# Antibody Fv mutations against TB7.3

The target was the biotinylated protein TB7.3 from Mycobacterium tuberculosis.

Target sequence: AEDVRAEIVASVLEVVVNEGDQIDKGDVVVLLESMKMEIPVLAEAAGTVSKVAVSVGDVIQAGDLIAVIS

Starting heavy chain (HC) and light chain (LC), each numbered sequentially: VH: EVQLVQSGAEVKKPGASVKVSCKASGYRFAFYKMHWVRQAPGQGLEWIGYIMPYTGETTYARKFQGRVTMTADTSTSTVYMELSSLRSEDTAVYYCARGDYRLNRAFAYWGQGTLVTVSS VL: DVQVTQSPSSLSASVGDRVTITCRSSQSLTNSFGKKSLSWYLHKPGKAPQLLIYEASNRASGVPDRFSGSGSGTDFTLTISSLQPEDFATYYCQQGYSSPFTFGQGTKVEIK

All structures and effects on binding described here were computed by a prediction model, and none was measured in an experiment.

## Round 1: HC Y101R and L103P

The CDR-H3 mutations Y101R and L103P gave a better predicted binder, which became the running best. HC Tyr101 had rested against target Val16, Val17 and Asp27, hydrogen-bonding to the last. HC Arg101 kept the Val16 contact and formed a salt bridge with target Glu14. HC Pro103 reached target Asp21 and Ile23, whereas leucine had made no lasting contact. Either the charge pairing or the added packing could have helped.

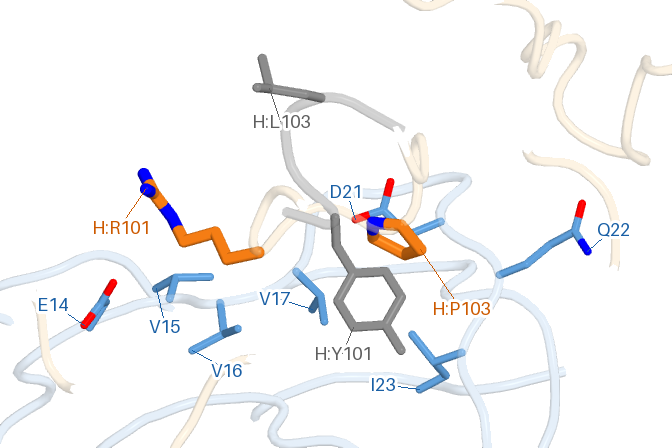
HC Y101R and L103P, with old side chains in gray, new ones in orange and target residues, including Glu14, Val16, Asp21 and Ile23, in blue. The close-ups each come from a single predicted structure, whose polar contacts are dashed; the text goes by what most predictions agree on, which may be fewer bonds.

## Round 2: HC F31V and R105I

With HC F31V and R105I, the prediction was about level, and the running best stood. In CDR-H1, Val31 still met target Val28 and Pro40 but exchanged target Leu31 for Val16. In CDR-H3, Ile105 gave up arginine's hydrogen bond to the target Gln22 backbone and its salt bridge with target Asp24. Those polar links appeared dispensable, at least in this combination.

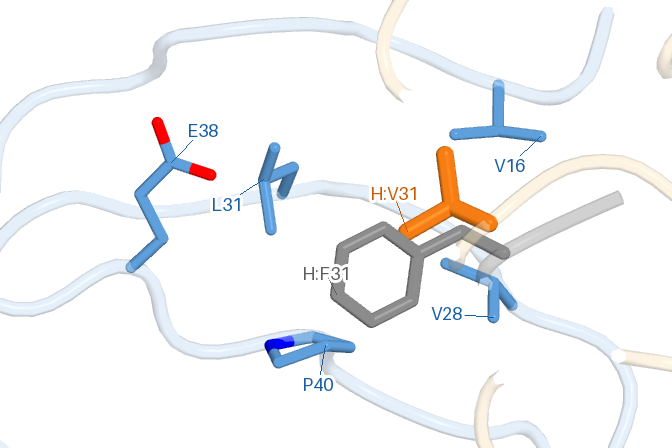
HC F31V beside target Val16, Val28, Leu31 and Pro40.

## Round 3: HC T55F and R105T, LC F33T

The design carrying HC T55F, HC R105T and LC F33T came out behind in the prediction and was dropped. HC Phe55 in CDR-H2 made fuller contact with target Leu42, but HC Thr105 let go of target Gln22 and Asp24. LC Phe33 in CDR-L1 had covered target Gly20, Thr48 and Ser50, while threonine only grazed target Glu19. The binding pose also moved. Since losing HC Arg105 had been tolerated before, the missing LC ring was a plausible cause.

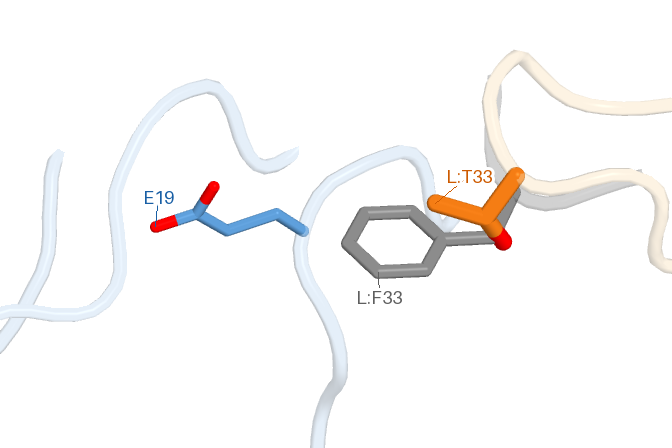
LC F33T near target Glu19, with the previous binder superimposed on the new pose.

## Round 4: HC R28Y and P103W, LC K35N

After HC R28Y, HC P103W and LC K35N, the modelled interface deteriorated, so none was kept. HC Trp103 spread further than proline, adding target Val16 and Val17 along with hydrogen bonds. However, HC Tyr28 in CDR-H1 lost arginine's salt bridges to target Glu14 and Glu38, and LC Asn35 in CDR-L1 lost lysine's bridge to target Asp21. Removing positive charge from this acidic surface may have outweighed the extra packing.

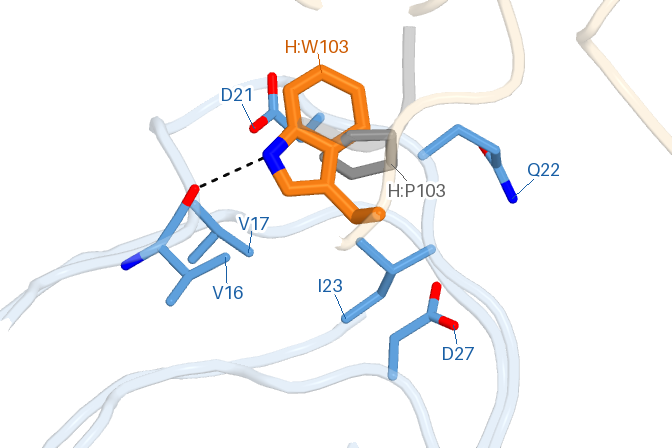
HC P103W among target Val16, Val17, Asp21 and Ile23, with the previous binder overlaid on the new pose.

## Round 5: LC N31S and F33Q

LC N31S and F33Q left the score essentially unchanged and were not adopted. LC Ser31 lacked the hydrogen bond that asparagine had made to the target Gly20 backbone. LC Gln33 lay across target Gly20, Thr48 and Ser50 as phenylalanine had, suggesting that covering this patch of small residues did not require an aromatic ring.

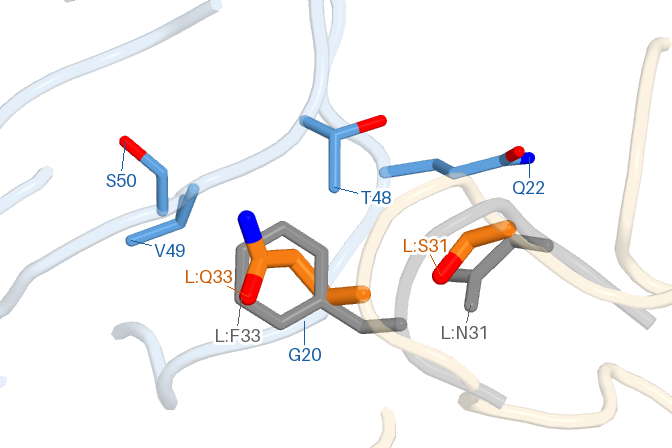
LC F33Q and N31S facing target Gly20, Gln22, Thr48 and Ser50.

## Round 6: HC Y32F and M52L, LC K35A

Together, HC Y32F, HC M52L and LC K35A roughly tied with the running best in the prediction and did not replace it. Without its hydroxyl, HC Phe32 could not hydrogen-bond to target Glu14. HC Leu52, like methionine, only brushed target Val28. LC Ala35 lost the salt bridge to target Asp21, but HC Arg102 took over that partner, possibly compensating.

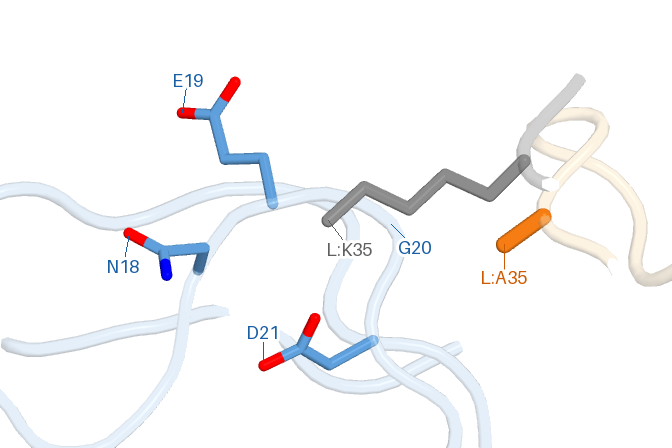
LC K35A next to target Glu19, Gly20 and Asp21.

## Round 7: HC R102L

On its own, HC R102L was superior by the score and was carried forward. HC Arg102 had leaned on target Asn18, whereas leucine sat only loosely near target Val16, Val17 and Asp21. These contacts did not explain the gain, although a nonpolar side chain might be easier to accommodate beside the valines.

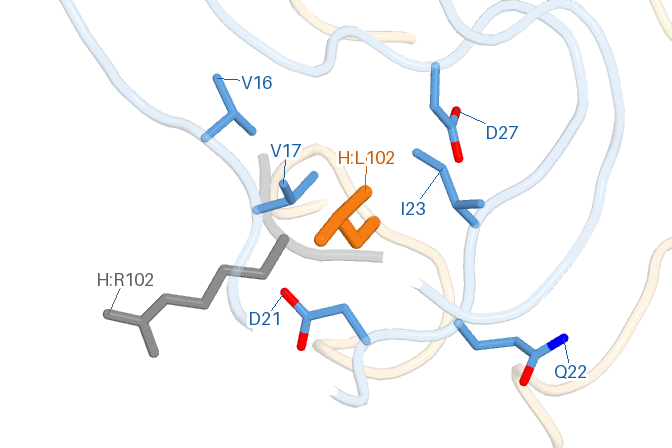
HC R102L near target Val16, Val17 and Asp21, with the previous binder superimposed on the new pose.

## Round 8: HC Y54M, LC F33H and K35I

Combining HC Y54M with LC F33H and K35I produced a far poorer predicted binder, which was discarded. HC Met54 in CDR-H2 kept target Pro40 and added Val28. LC His33 held target Gly20 but no longer covered Thr48 or Ser50, and LC Ile35 could not pair with target Asp21. The Fv settled differently, separating HC Phe31 from target Pro40. A weakened CDR-L1 footing may have allowed the movement, though no mutation was tested alone.

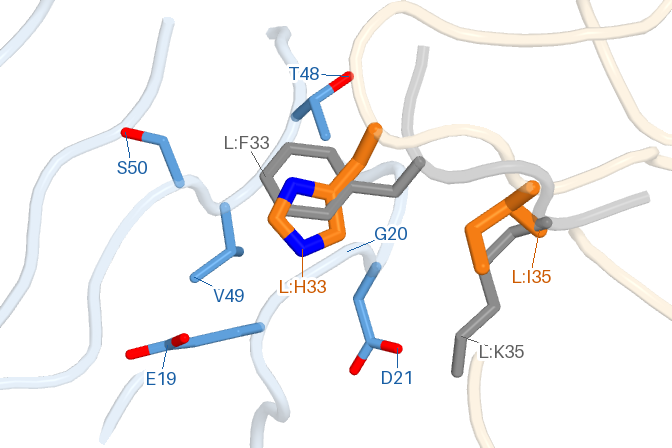
LC F33H and K35I beside target Gly20, Asp21, Thr48 and Ser50.

## Round 9: HC G99A and L102P, LC Y97W

With HC G99A, HC L102P and LC Y97W, the modelled interface improved, and all three entered the running best. HC Pro102 settled against target Val16, which leucine had only skimmed. LC Trp97 in CDR-L3 kept tyrosine's packing on target Gln22 and added a hydrogen bond from its own backbone. HC Arg101 gained links to target Asp21 and the target Val16 backbone. HC Ala99, like glycine, made no stable target contact. Alanine and proline both restrict the backbone and may have steadied CDR-H3, but the individual contributions were unresolved.

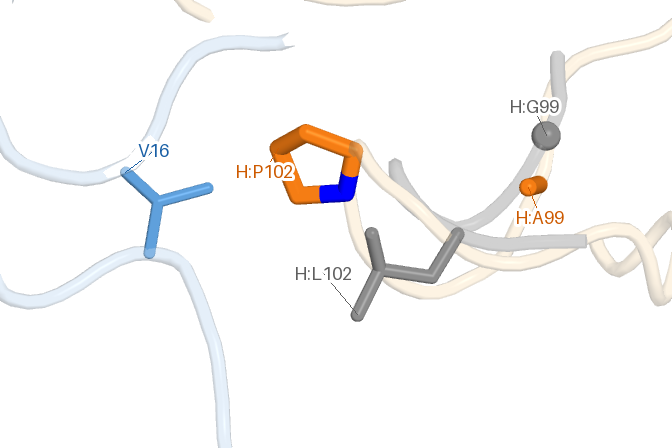
HC L102P and G99A with target Val16, the previous binder overlaid on the new pose.

## Round 10: HC K33R, LC W97R

HC K33R with LC W97R made little difference to the prediction, and neither was retained. HC Lys33 had bridged target Asp24 and Asp27; arginine kept only Asp27 and hydrogen-bonded to the target Lys25 backbone. LC Arg97 largely withdrew from target Gln22. Preserving the positive charge at HC 33 may have made that exchange tolerable.

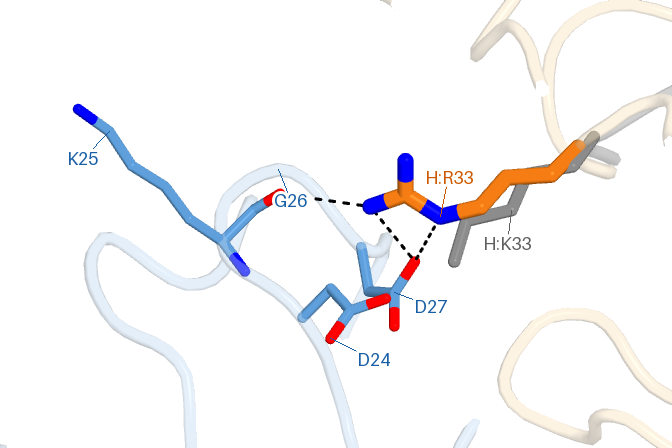
HC K33R facing target Asp24, Lys25 and Asp27.

## Round 11: HC R28T

The single mutation HC R28T was inferior by the score and was rejected. HC Arg28 had paired with target Glu14 and Glu38 while lying against target Leu31, and threonine maintained none of this. A short, neutral side chain apparently lacked the reach and charge that these glutamates favored.

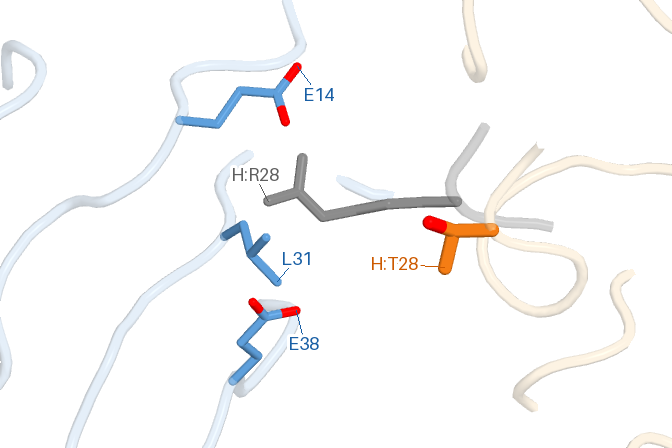
HC R28T with target Glu14, Leu31 and Glu38.

## Round 12: LC N31D, F33Y and W97Q

LC N31D, F33Y and W97Q yielded a poorer predicted binder, leaving the running best in place. LC Asp31 lost the hydrogen bond to the target Gly20 backbone, LC Tyr33 no longer covered target Ser50, and LC Gln97 scarcely met target Gln22. With the light chain loosened in several places, the decline could not be assigned to one mutation.

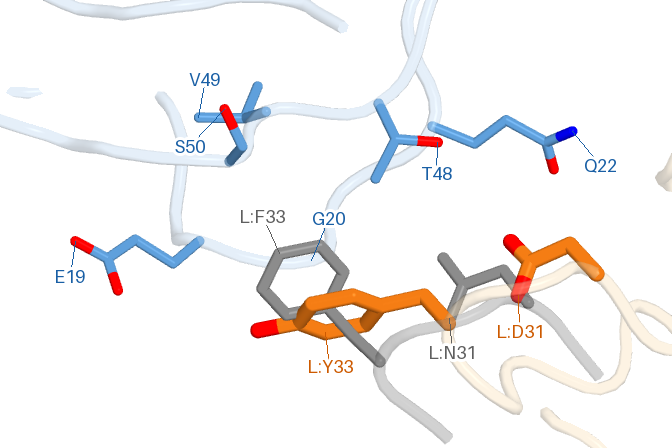
LC F33Y and N31D near target Gly20, Gln22, Thr48 and Ser50.

## Round 13: HC Y54W, LC W97T

Under HC Y54W and LC W97T, the modelled interface held steady, and the running best was unchanged. HC Trp54 covered target Pro40 and Leu42 just as tyrosine had. LC Thr97 lost the packing against target Gln22 but preserved the hydrogen bond made by its own backbone. Extra bulk seemed unnecessary at either position, unless opposing effects had cancelled.

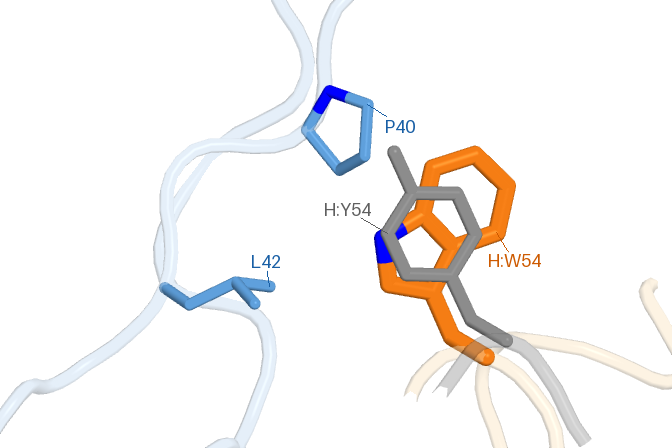
HC Y54W beside target Pro40 and Leu42.

## Round 14: LC F33V and S37N

The CDR-L1 pair F33V and S37N came out behind in the prediction and was set aside. LC Val33 reached target Gly20 and Thr48 but not Ser50. LC Asn37 did not reproduce serine's hydrogen bond to target Gln22, perhaps because its longer side chain placed the polar group differently. Either loss could have been responsible.

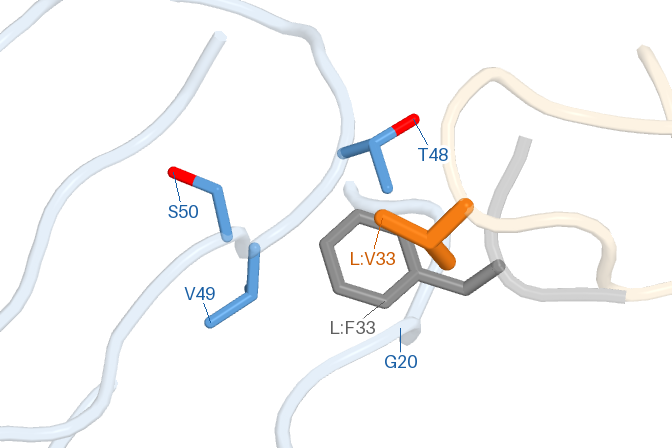
LC F33V with target Gly20, Thr48 and Ser50.

## Round 15: HC T58A, LC N31D

Introducing HC T58A and LC N31D made the design inferior by the score, and both were reverted. HC position 58 had no persistent target contact before or after. LC Asp31 again lost the bond to the target Gly20 backbone. Serine had lost it without evident cost in round 5, so a negative charge near an acidic surface was the likelier problem. HC Arg28 also disengaged from target Glu14 and Leu31, and an indirect effect of T58A remained possible.

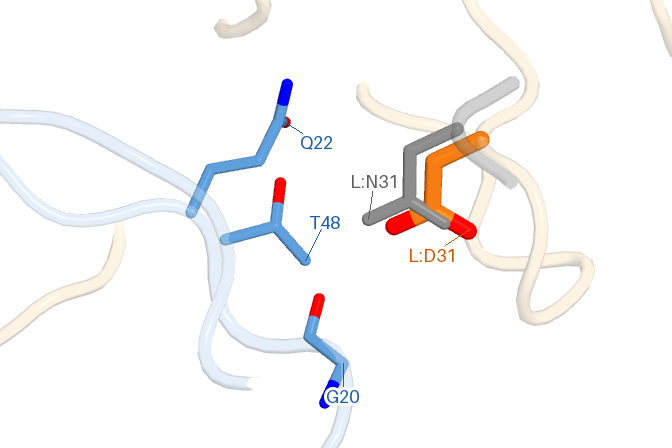
LC N31D next to target Gly20, Gln22 and Thr48.

## Round 16: HC P103N, LC W97Y

When HC P103N was paired with LC W97Y, the modelled interface deteriorated, and the running best stayed. LC Tyr97 preserved tryptophan's interactions with target Gln22. HC Asn103 left proline's site on target Val17 and Asp21 for target Asp27 and a hydrogen bond to the target Val28 backbone. This suggested that a polar group was a weak substitute for nonpolar packing there, although the pair was not separated.

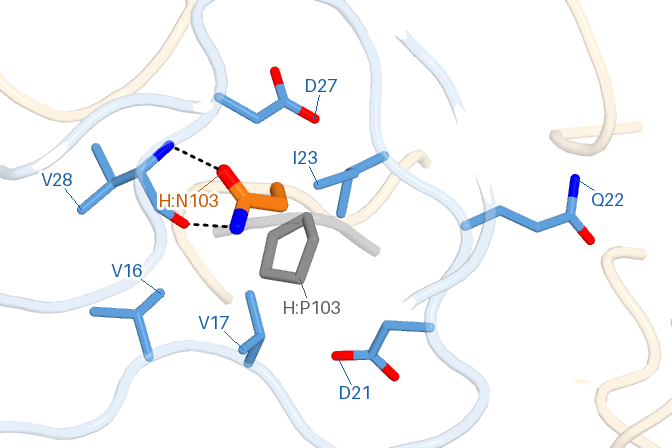
HC P103N among target Val17, Asp21, Asp27 and Val28.

## Round 17: HC Y54I and P103M

HC Y54I and P103M came out slightly ahead in the prediction and joined the running best. HC Ile54 retained target Pro40 and Leu42 and added Val28. HC Met103 retained target Val17 and Asp21 and extended to Ile23 and Asp27. HC Arg28 slipped off target Leu31. Broader nonpolar packing at either mutated position could have accounted for the small gain.

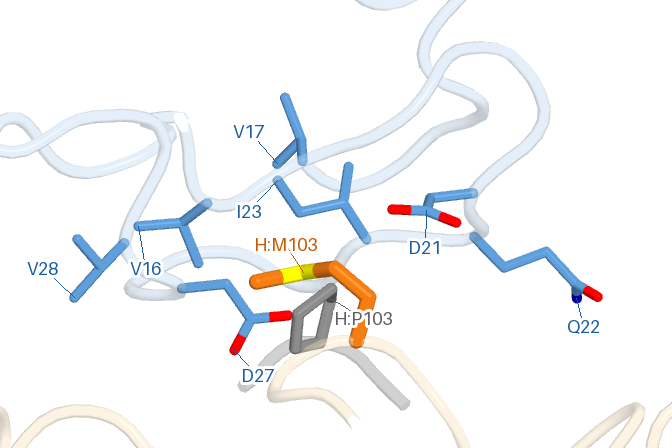
HC P103M among target Val17, Asp21, Ile23 and Asp27.

## Round 18: HC E57D, LC W97Q

HC E57D and LC W97Q gave a comparable predicted binder and were not carried forward. Shortening HC Glu57 in CDR-H2 removed only a glancing contact with target Lys25. LC Gln97 lost most contact with target Gln22, and LC Asn31 lost its bond to target Gly20. Neither interaction appeared essential.

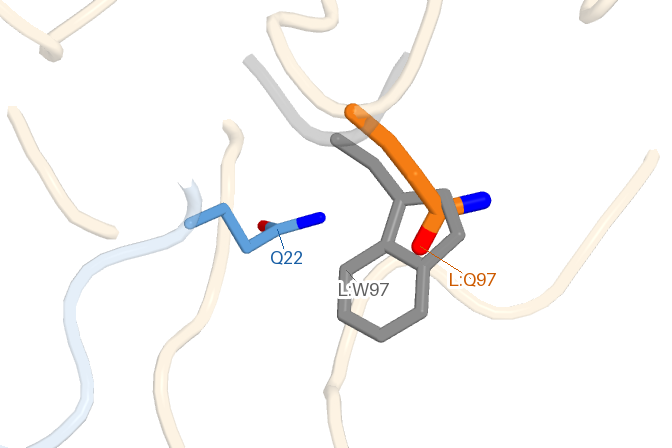
LC W97Q beside target Gln22.

## The resulting design

The best design overall came from round 17 and was a far better predicted binder than the starting Fv. It carried HC Y54I, G99A, Y101R, R102P and L103M, plus LC Y97W.

Final sequences: VH: EVQLVQSGAEVKKPGASVKVSCKASGYRFAFYKMHWVRQAPGQGLEWIGYIMPITGETTYARKFQGRVTMTADTSTSTVYMELSSLRSEDTAVYYCARADRPMNRAFAYWGQGTLVTVSS VL: DVQVTQSPSSLSASVGDRVTITCRSSQSLTNSFGKKSLSWYLHKPGKAPQLLIYEASNRASGVPDRFSGSGSGTDFTLTISSLQPEDFATYYCQQGWSSPFTFGQGTKVEIK

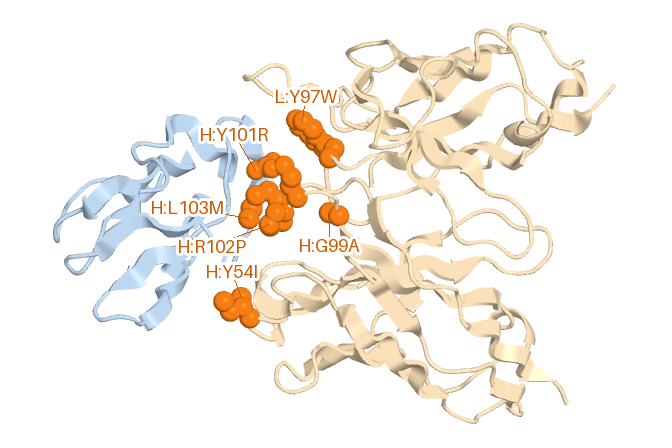
The whole final complex, with the target in pale blue, the binder in pale orange and side chains that differ from the start as orange spheres.

## What the target favored

The predictions favored positive side chains placed opposite the target's acids. The clearest case was HC Arg28 at target Glu14 and Glu38. HC Lys33 paired with target Asp24 and Asp27, and HC Arg101 with target Asp21. HC Arg105 and LC Lys35 also formed salt bridges, though each was replaceable in one combination. Placement mattered, since leucine outperformed arginine at HC 102.

Nonpolar side chains were favored around target Val16, Val17 and Ile23, where HC Pro102 and Met103 sat, and around target Val28, Pro40 and Leu42, covered by HC Phe31 and Ile54. Most of this evidence came from combined mutations.

On the light chain, the predictions preferred a residue at LC 33 that spanned target Gly20, Thr48 and Ser50, as phenylalanine and glutamine did. Neutral polar residues suited LC 31, serine at LC 37 supplied a hydrogen bond to target Gln22, and LC 97 tolerated varied chemistry.

The best-supported change to avoid was removing HC Arg28. Aspartate at LC 31, any LC 33 residue that lost target Ser50, and asparagine or tryptophan at HC 103 also appeared only in poorer predicted binders, though always alongside other mutations.